# Interface replacements in a nanobody against a DUF3253 domain-containing protein

## Starting design and binding site

The target is a bacterial DUF3253 domain-containing protein; the sequence used here may be one domain of it. The binder is a nanobody, a single antibody domain that reaches its target mainly through three loops, CDR1, CDR2 and CDR3. Residues of both proteins are numbered sequentially along the chains shown, so antibody numbering schemes do not apply.

Target sequence: MPDDKIEIENINTPGRAGRVNRGKYLAMRDALLAVLPDRAPGLTVADAKQALLPRLPEELFPGGSTAGWWLKAVQLDLEAKGRIRRAALKPLHLYRVAD

Starting nanobody sequence: QVQLQESGGGLVQAGDSLRLSCAASGRIGRIISMGWFRQAPGKEREFVAASDSTTSYADSVKGRFTISRNNAKNTVYLQMNSLKPEDTAVYYCVAEVALYDDSGIYFDVSDYWGQGTQVTVSS

The predicted pose of the binder on its target:
């Protein structure tokens, strides 16, 4: 083990992976997917962050610390995997890809 | 890779103040956050404060402790006021760091921990 890590992608750098804490990644991923609408245009990144903060485990994100960085990391991975998309608005909006 | 060095601990009386410092060195990359945890004898390590784009505090220290950061020096500070015997613990600095390769792509994000500095508050 570095088994407490998970590889994640970044839509801006296809084919390259980073290694991040598995627990923090999964918690942020689940929280983000829970709050995003399943159709365009979705939510702004700021509104998604506000909505997901109460869903984050306190022991992993004490007082919401680091949530902004982890939201961005998870966003870029989920976009690379086709799980979420951007709507080209100002400010940027995110939504889940419908099943 | 990243080393964290705490300083500023010591023995004080209840009501006194202390200021802890923690400096990061080595291959720092991008520091996502720096913060403090503490561990009293026989207890589990608990969160105290963290600084990223904002600040976060454990309820037990809100209003008494203030975290601040000097990004140019890769240093975090913990100002501890109105200290109580319950604040007695080893205080550990922690940093979450993203390491980047020469192409500017991160390849690892990990937590790094200092060795700890003892704070003892007598009544």
């Amino acid at each position: 083990m570095p088994d407490d890590k998970i590889e994640i992608e970044n839509i801006n750098t296809p084919g390259r992976a980073g290694r991040v804490n598995r627990g923090k990644y999964l918690a942020m991923r689940d929280a983000l997917l829970a709050v995003l609408p399943d159709r365009a245009p979705g939510l702004t990144v700021a509104d998604a962050k506000q909505a997901l903060l109460p869903r984050l485990p306190e022991e992993l994100f004490p007082g919401g610390s680091t949530a902004g960085w982890w939201l961005k990391a998870v966003q870029l991975d989920l976009e690379a995997k086709g799980r979420i998309r951007r709507a080209a608005l100002k400010p940027l909006h995110l939504y889940r890809v419908a099943d | 890779q990243v080393q964290l060095q705490e300083s500023g601990g010591g023995l004080v009386q209840a009501g006194d103040s202390l200021r802890l410092s923690c400096a990061a060195s080595g291959r720092i990359g991008r520091i996502i956050s720096m913060g403090w945890f503490r561990q009293a004898p026989g207890k589990e390590r608990e969160f105290v404060a963290a600084s990223d784009s904002t600040t976060s505090y454990a309820d037990s220290v809100k209003g008494r402790f203030t975290i601040s950061r000097n990004n140019a020096k890769n240093t975090v500070y913990l100002q501890m006021n109105s200290l109580k015997p319950e604040d007695t613990a080893v205080y550990y600095c922690v940093a979450e760091v993203a390491l980047y390769d020469d192409s500017g792509i991160y390849f690892d994000v990990s937590d790094y921990w200092g060795q700890g500095t003892q704070v003892t508050v007598s009544s």

All structures and outcomes below are computed, not measured: they are plausible predictions from a structural model, and none has been verified by experiment.

The starting nanobody sits with its long CDR3 along a strand of the target that includes A17, G18, R19, V20 and N21. In CDR3, the backbones of binder residues F107 and V109 both hydrogen-bond with the backbone of target R19. The V109 backbone also hydrogen-bonds to target K5, on a neighbouring strand, and its side chain rests against V20 and W69. Binder Y106 lies against I8 and G18, while I105 touches T13 and R16.

The target surface here is rich in positive charge, and the binder meets it with acids: E96 pairs with K24, D101 with R16, and D108 with K5. E96 also hydrogen-bonds to and contacts W70, and S110 hydrogen-bonds to K5. The other loops address the target's P62 to T66 loop and the nearby helix. I32 in CDR1 contacts T66 and W69; in CDR2, the side chains of D52 and S56 hydrogen-bond to the backbones of T66 and G63. Framework residue F47 covers P62.

This design is the first parent. Each mutant is compared with the parent of the moment and replaces it only if predicted to be better.

## V109F

V109F / the target: predicted unfavorable. The parent is retained. Position 109 is in CDR3, where the parent's valine contacts V20 and W69 while its backbone bonds with K5 and R19. The model gives phenylalanine no reliable placement, so the contacts cannot explain the decline. A cautious inference is that a larger hydrophobic surface is not, by itself, what this position lacks.

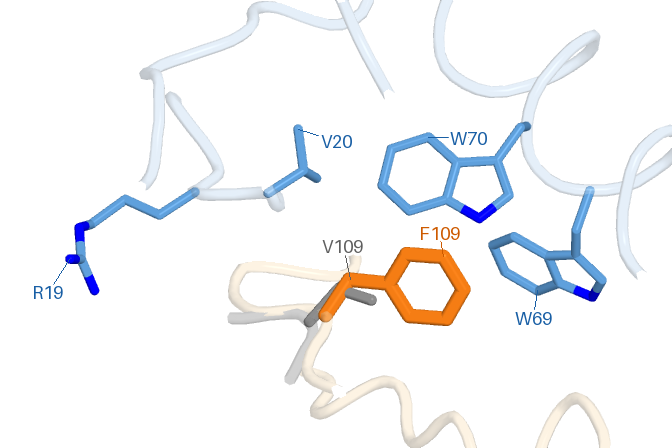
V109F in close-up, with the old side chain in gray, the new one in orange and target residues R19, V20, W69 and W70 in blue. These views use one predicted model apiece and draw its polar contacts as dashes; a bond that most other predictions lack is treated as absent in the text.

## V109L

When V109L is introduced into the same parent, the complex with the target is predicted to be weaker, so the valine stays. Leucine is aliphatic like valine and only slightly larger. It too lacks a dependable modelled position, and the fate of the contacts with V20 and W69 is unknown. The result is consistent with the inference that more hydrophobic surface does not help here.

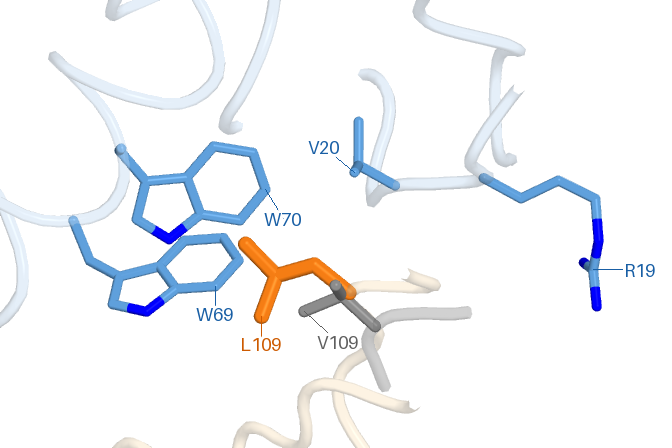
V109L in close-up, with target residues R19, V20, W69 and W70.

## I32V

Predicted affinity annotation (I32V): decline from the parent, which is kept. Binder I32, in CDR1, contacts T66 and the aromatic side chain of W69 on the target. Valine is also hydrophobic but one carbon smaller. Its pose is uncertain, so lost contact is only an inference: the shorter side chain may cover T66 and W69 less well.

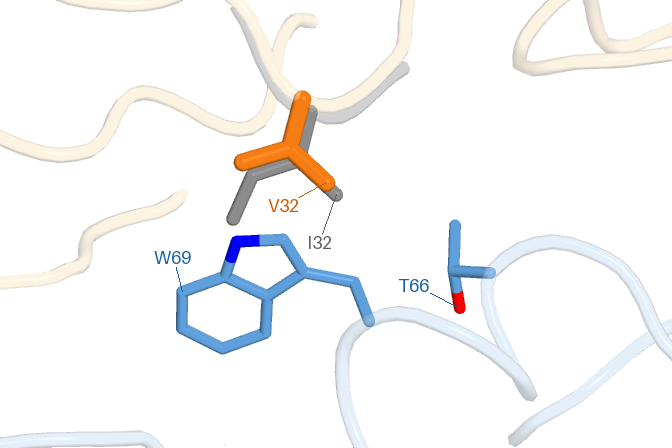
I32V in close-up, with target residues T66 and W69.

## V109Q

V109Q in the binder is expected to raise affinity for the target, and by a large margin. The mutant becomes the new parent. The backbone bonds of residue 109 with K5 and R19 survive, as does its contact with V20 and W69. The glutamine side chain adds a hydrogen bond to the backbone of target N21 and reaches W70 as well. Elsewhere, E96 loses its contact with W70 and I105 loses its contact with R16.

The likely reason for the gain is polarity: glutamine can form a side-chain hydrogen bond that valine cannot, while still lying against the tryptophans.

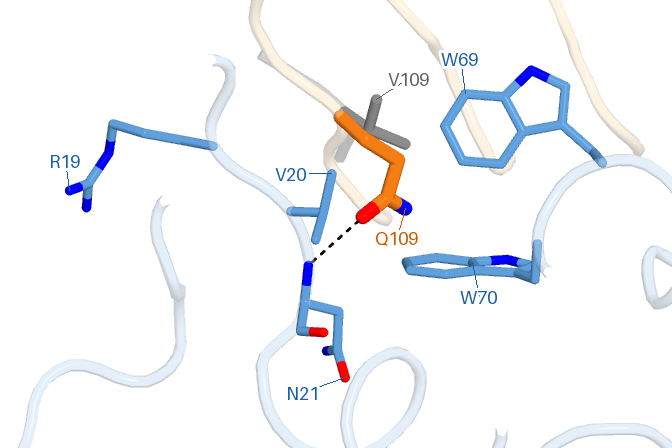
V109Q in close-up, with target residues R19, V20, N21, W69 and W70.

## S33K

If S33K were made, binding of this binder to the target would probably be compromised. The parent, now carrying Q109, is unchanged. S33 is a CDR1 residue that makes only marginal contact with target T66. Lysine settles more fully against T66 but brings its positive charge close to target K24. Repulsion between the two like charges may contribute to the predicted loss.

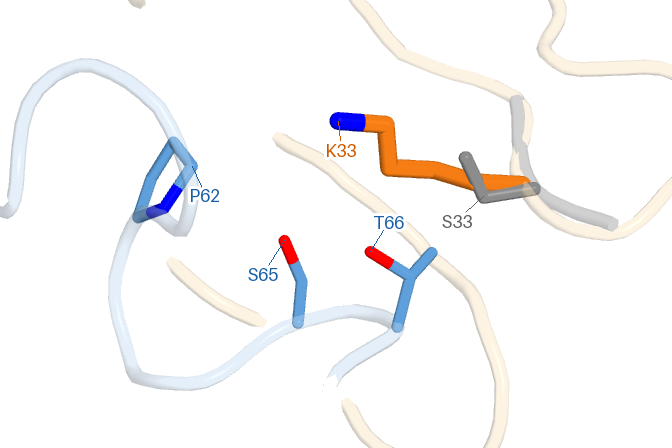
S33K in close-up, with target residues P62, S65 and T66.

## D52V

D52V / the target: unfavorable, according to the prediction, and the aspartate is retained. In the parent, the side chain of this CDR2 residue hydrogen-bonds to the backbone of target T66. Valine leaves that bond unmade and rests against S65 instead, while binder Y106 picks up a contact with V20. The probable cause is the lost hydrogen bond, since valine's side chain is nonpolar and cannot replace it.

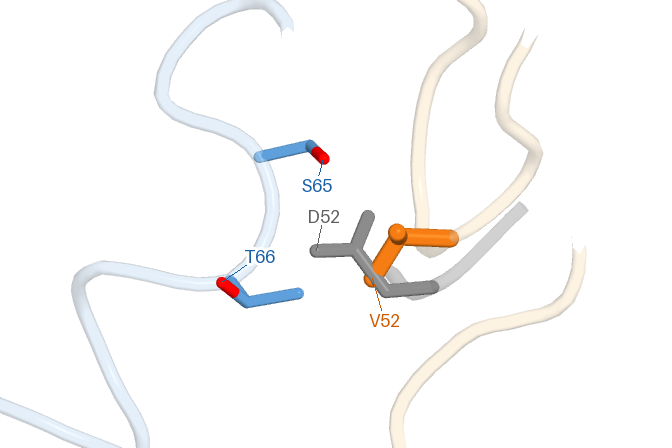
D52V in close-up, with target residues S65 and T66.

## I105R

When I105R is introduced, the complex with the target is predicted to be tighter. The gain is plain rather than large, and the mutant becomes the parent, now with R105 and Q109. In the previous parent, I105 in CDR3 contacts target T13. With arginine, that contact gives way to a hydrogen bond between the backbone of residue 105 and that of A17.

The new bond belongs to the backbone, and no contact is recorded for the arginine side chain itself. Why arginine in particular should help, on a surface already rich in positive charge, is therefore not explained.

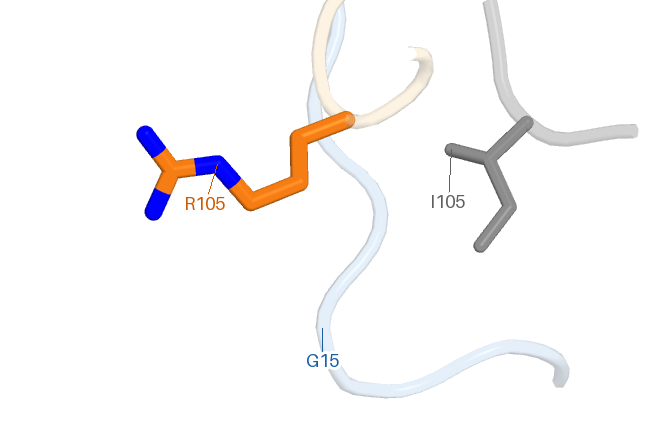
I105R in close-up, with the old binder laid onto the new pose and target residue G15 shown.

## S56R

Predicted affinity annotation (S56R): decline from the parent, which goes forward unaltered. In this parent, CDR2 residue S56 only grazes P62, G63 and S65 on the target. The arginine side chain hydrogen-bonds to the backbone of G63 and lies against G63 and S65, and binder Y106 gains a contact with G18. These are all additions, so the contacts do not account for the poorer result.

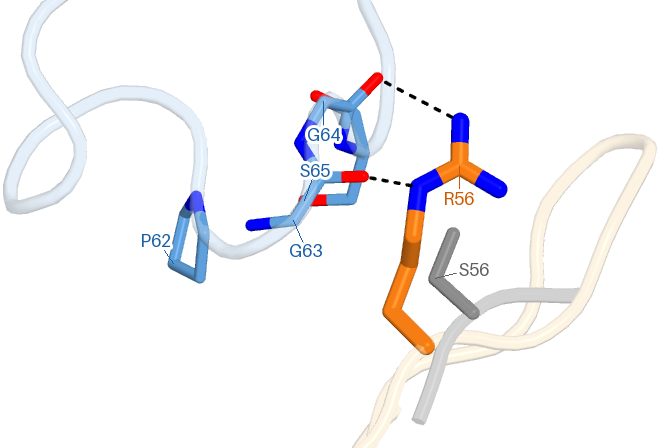
S56R in close-up, with target residues P62, G63, G64 and S65.

## D108S

D108S in the binder is expected to lower affinity for the target substantially. The aspartate stays in the parent. D108, in CDR3, forms a salt bridge with target K5 and also lies against R19. Serine is smaller and uncharged, and the model does not place it with confidence. The simplest inference is that the site misses the negative charge, which serine cannot supply to two basic neighbours.

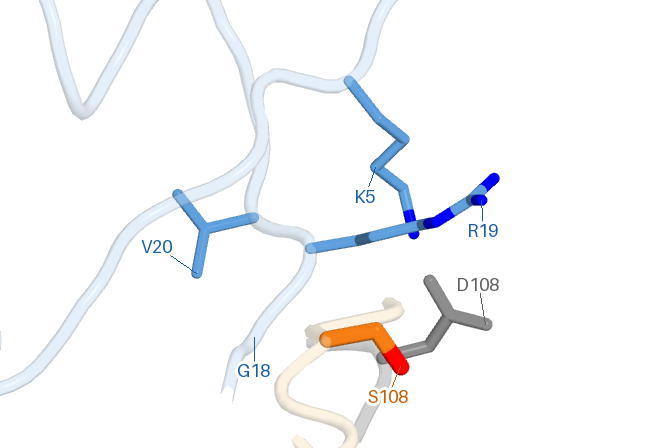
D108S in close-up, with the mutant laid onto the earlier design's pose and target residues K5, G18, R19 and V20 shown.

## E96T/R105V/F107M/D111E

If E96T/R105V/F107M/D111E were made, binding of this binder to the target would probably be badly compromised. The parent is not replaced. All four positions lie in CDR3. T96 loses the salt bridge with K24 and the hydrogen bond to W70, keeping only a slight touch on T66. V105 gives up the backbone bond with A17 and contacts R16. M107 retains the backbone bond with R19 but loses the one with A17, along with its side-chain contacts on A17, G18, V20 and W69. E111 preserves the salt bridge that D111 makes with K24.

Binder A98 and Y106 make some new contacts, but Y106 leaves A17. Loss of charge at 96 and of the aromatic ring at 107 are both plausible contributors; the combination cannot apportion the blame.

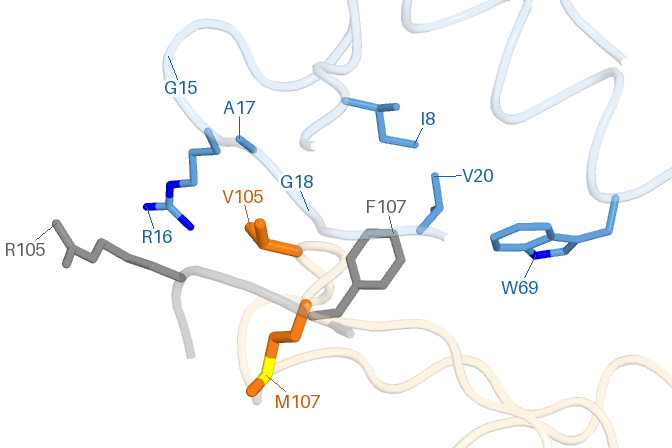
F107M and R105V in close-up, with target residues I8, G15, R16, A17, G18, V20 and W69.

## I32K/R105L/Y106H/D108Y

I32K/R105L/Y106H/D108Y / the target: strongly unfavorable, by prediction. The parent remains in place. Its I32 contacts W69, the R105 backbone bonds with A17, Y106 lies against A17, and D108 pairs with K5 while touching R19. None of the four new residues is confidently positioned. The mutant puts a positive charge at 32 and removes a negative one at 108, an unpromising exchange beside a basic surface, but no single replacement can be held responsible.

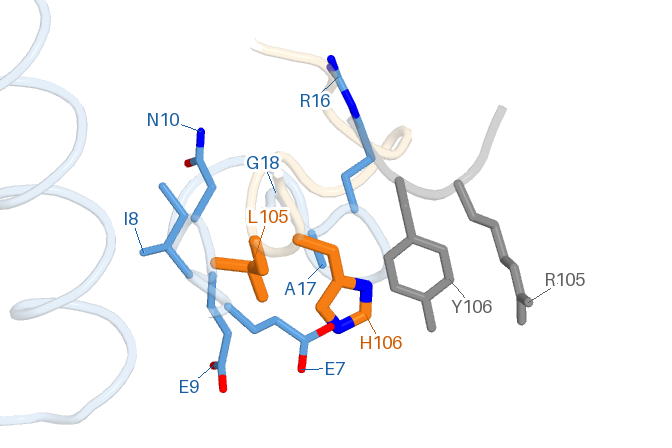
R105L and Y106H in close-up, with the mutant laid onto the earlier design's pose and target residues E7, I8, E9, N10, R16, A17 and G18 shown.

## F107Y

When F107Y is introduced, the complex with the target is predicted to be much weaker, and the phenylalanine is kept. In the parent, F107 spreads over A17, G18, V20 and W69, while its backbone bonds with A17 and R19. Tyrosine adds a single hydroxyl group, yet only the R19 backbone bond remains. The R105 backbone bond with A17 also disappears, and R105 comes close to the like-charged R16. D52 and A98 gain contacts with S65 and W69.

The inference is that a polar hydroxyl suits this largely nonpolar contact area poorly.

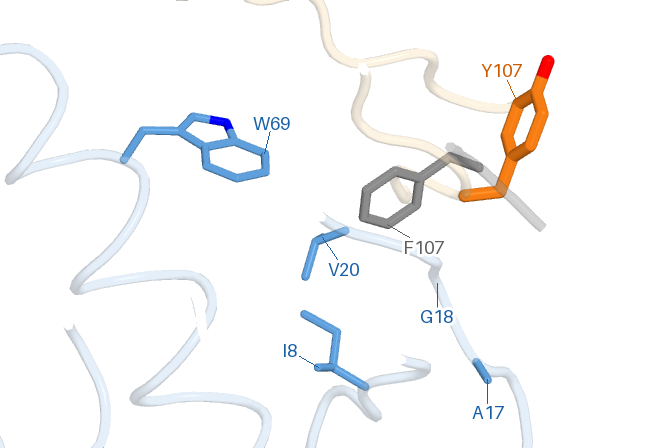
F107Y in close-up, with target residues I8, A17, G18, V20 and W69.

## S33N/Y106F/F107Y/Q109R

Predicted affinity annotation (S33N/Y106F/F107Y/Q109R): steep decline from the parent, which is retained. The parent's S33 barely meets T66, Y106 contacts A17, and F107 and Q109 supply much of the contact with the strand and the tryptophans. The model commits to no position for any of the four new residues. F107Y is predicted to be strongly harmful alone, so it may account for much of the loss; the effects of the other three cannot be separated.

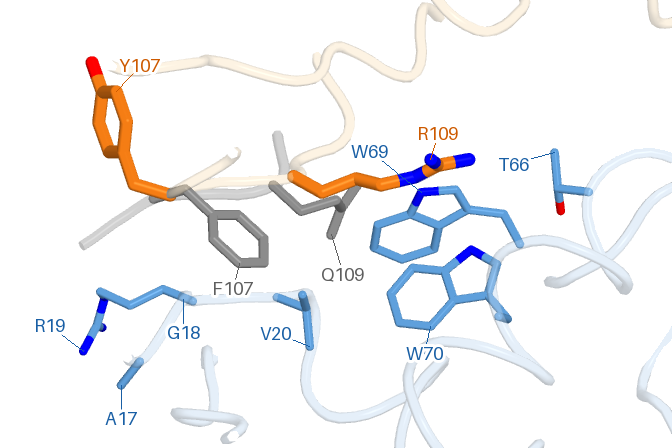
Q109R and F107Y in close-up, with target residues A17, G18, R19, V20, T66, W69 and W70.

## S33D

S33D in the binder is expected to lower affinity for the target, again by a large margin. Serine remains at this CDR1 position, where it touches T66 only lightly. Aspartate has no trustworthy modelled pose, so its contacts offer no explanation. Its charge is opposite to that of lysine, which is also predicted to be worse here, so repulsion from K24 cannot be the whole story. Both results fit a position that disfavors charge of either sign.

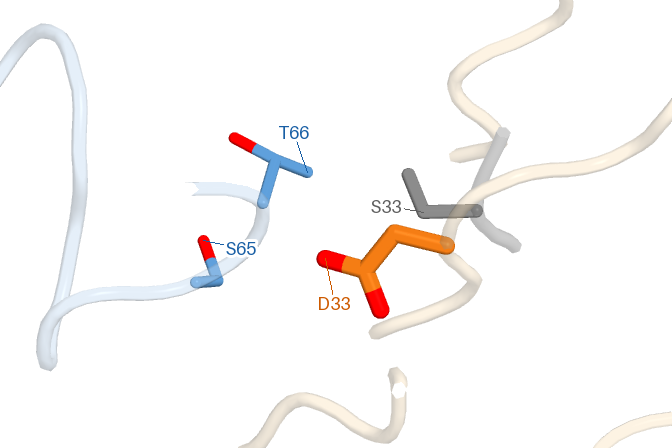
S33D in close-up, with target residues S65 and T66.

## I32F

If I32F were made, binding of this binder to the target would probably be severely compromised. The parent keeps its isoleucine, which lies against W69. An aromatic residue beside a tryptophan might seem a natural choice, but the model finds no convincing position for it. With the smaller valine also predicted to be worse, the inference is that side-chain size matters here and that isoleucine suits the space better than either.

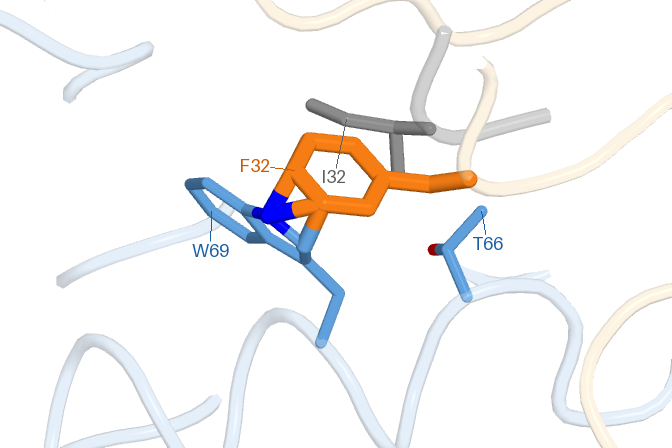
I32F in close-up, with target residues T66 and W69.

## S56A

S56A / the target: no effect predicted. With nothing gained, the parent is left as it is. S56 has only slight contact with P62, G63 and S65, and alanine rests against G63. Alanine lacks the serine hydroxyl, so the inference is that this group contributes little in the current parent.

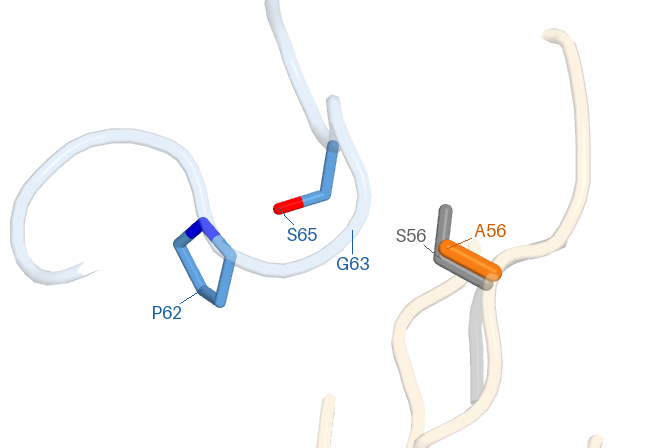
S56A in close-up, with target residues P62, G63 and S65.

## S110D

When S110D is introduced, the complex with the target is predicted to be much weaker, and S110 is retained. This CDR3 serine hydrogen-bonds to target K5; aspartate forms a salt bridge with it instead. Y106 gains a contact with G18, but the backbone bonds of R105 and F107 with A17 are lost, together with the F107 side-chain contact there. Since D108 already pairs with K5, a second acid may add too little to offset those losses.

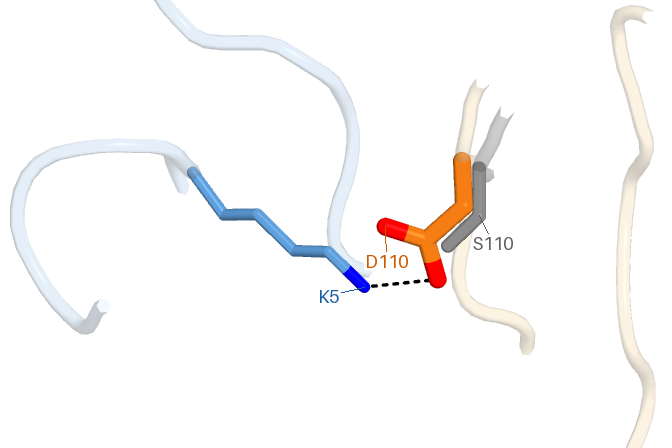
S110D in close-up, with target residue K5.

## T54G/S56R/V97T/D108E

Predicted affinity annotation (T54G/S56R/V97T/D108E): large improvement over the parent, which this mutant replaces. At 108, the parent's aspartate pairs with K5 and touches R19; glutamate forms salt bridges with both. R56 contacts S65 but lies near the like-charged K49. Residues 54 in CDR2 and 97 in CDR3 have no steady target contact before or after the change.

F37 gains a contact with P62, and Y106 gains contacts with R16 and G18, while R105 loses its backbone bond with A17. Glutamate's longer acidic side chain is a plausible source of the gain, but the four replacements are untested singly in this parent, so the credit remains shared.

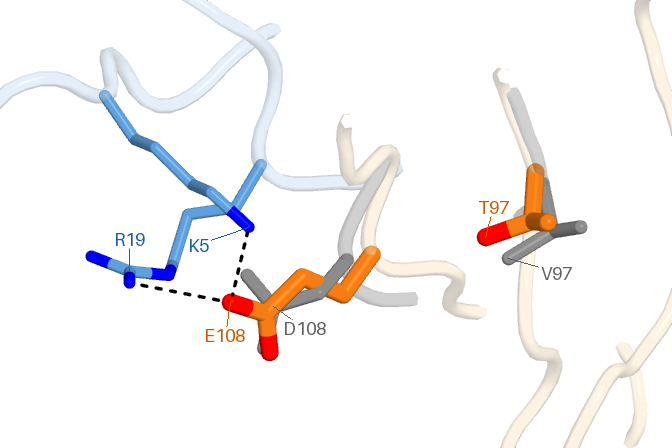
D108E and V97T in close-up, with target residues K5 and R19.

## Final design

The last mutant is the overall best, predicted to be far better than the starting design. It carries T54G, S56R, V97T, I105R, D108E and V109Q.

Final nanobody sequence: QVQLQESGGGLVQAGDSLRLSCAASGRIGRIISMGWFRQAPGKEREFVAASDSGTRYADSVKGRFTISRNNAKNTVYLQMNSLKPEDTAVYYCVAETALYDDSGRYFEQSDYWGQGTQVTVSS

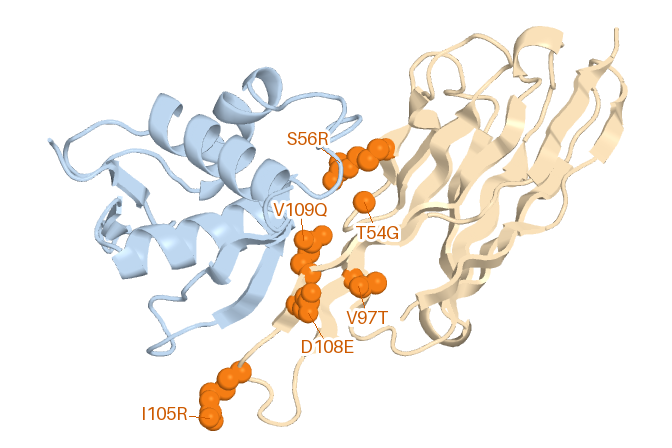
The whole final complex, with the target in pale blue, the binder in pale orange and the side chains that differ from the start as orange spheres.

## What this target wants from a binder

The predictions favor a CDR3 that combines backbone pairing along the target's A17 to N21 strand with side chains matched to what lies beside it. At 107, that means phenylalanine: tyrosine alone is predicted to be much worse, and methionine appears only within a failing group. At 109, glutamine is favored over valine, phenylalanine and leucine, apparently because it adds a polar bond to N21 while still contacting the tryptophans. Arginine is preferred to isoleucine at 105, for reasons the contacts leave open.

The basic patch formed by K5, R19 and K24 calls for acids in particular places. Position 108 needs a negative charge: serine is predicted to be far worse, while glutamate belongs to the best group without having been isolated. E96 and D111 both pair with K24 in the final design, though position 96 was changed only in combination. More acid is not automatically better, since aspartate is disfavored at both 110 and 33.

Around the tryptophan helix and the P62 to T66 loop, the predictions favor isoleucine at 32, a small uncharged serine at 33 and a hydrogen-bonding aspartate at 52. Position 56 is less clear: alanine makes no difference, and arginine is unfavorable alone yet present in the best design.

The changes to avoid are a hydroxyl on the ring at 107, loss of the acid at 108, resizing the side chain at 32, and charge at 33. New contacts are also an unreliable guide by themselves, as S56R and S110D both show.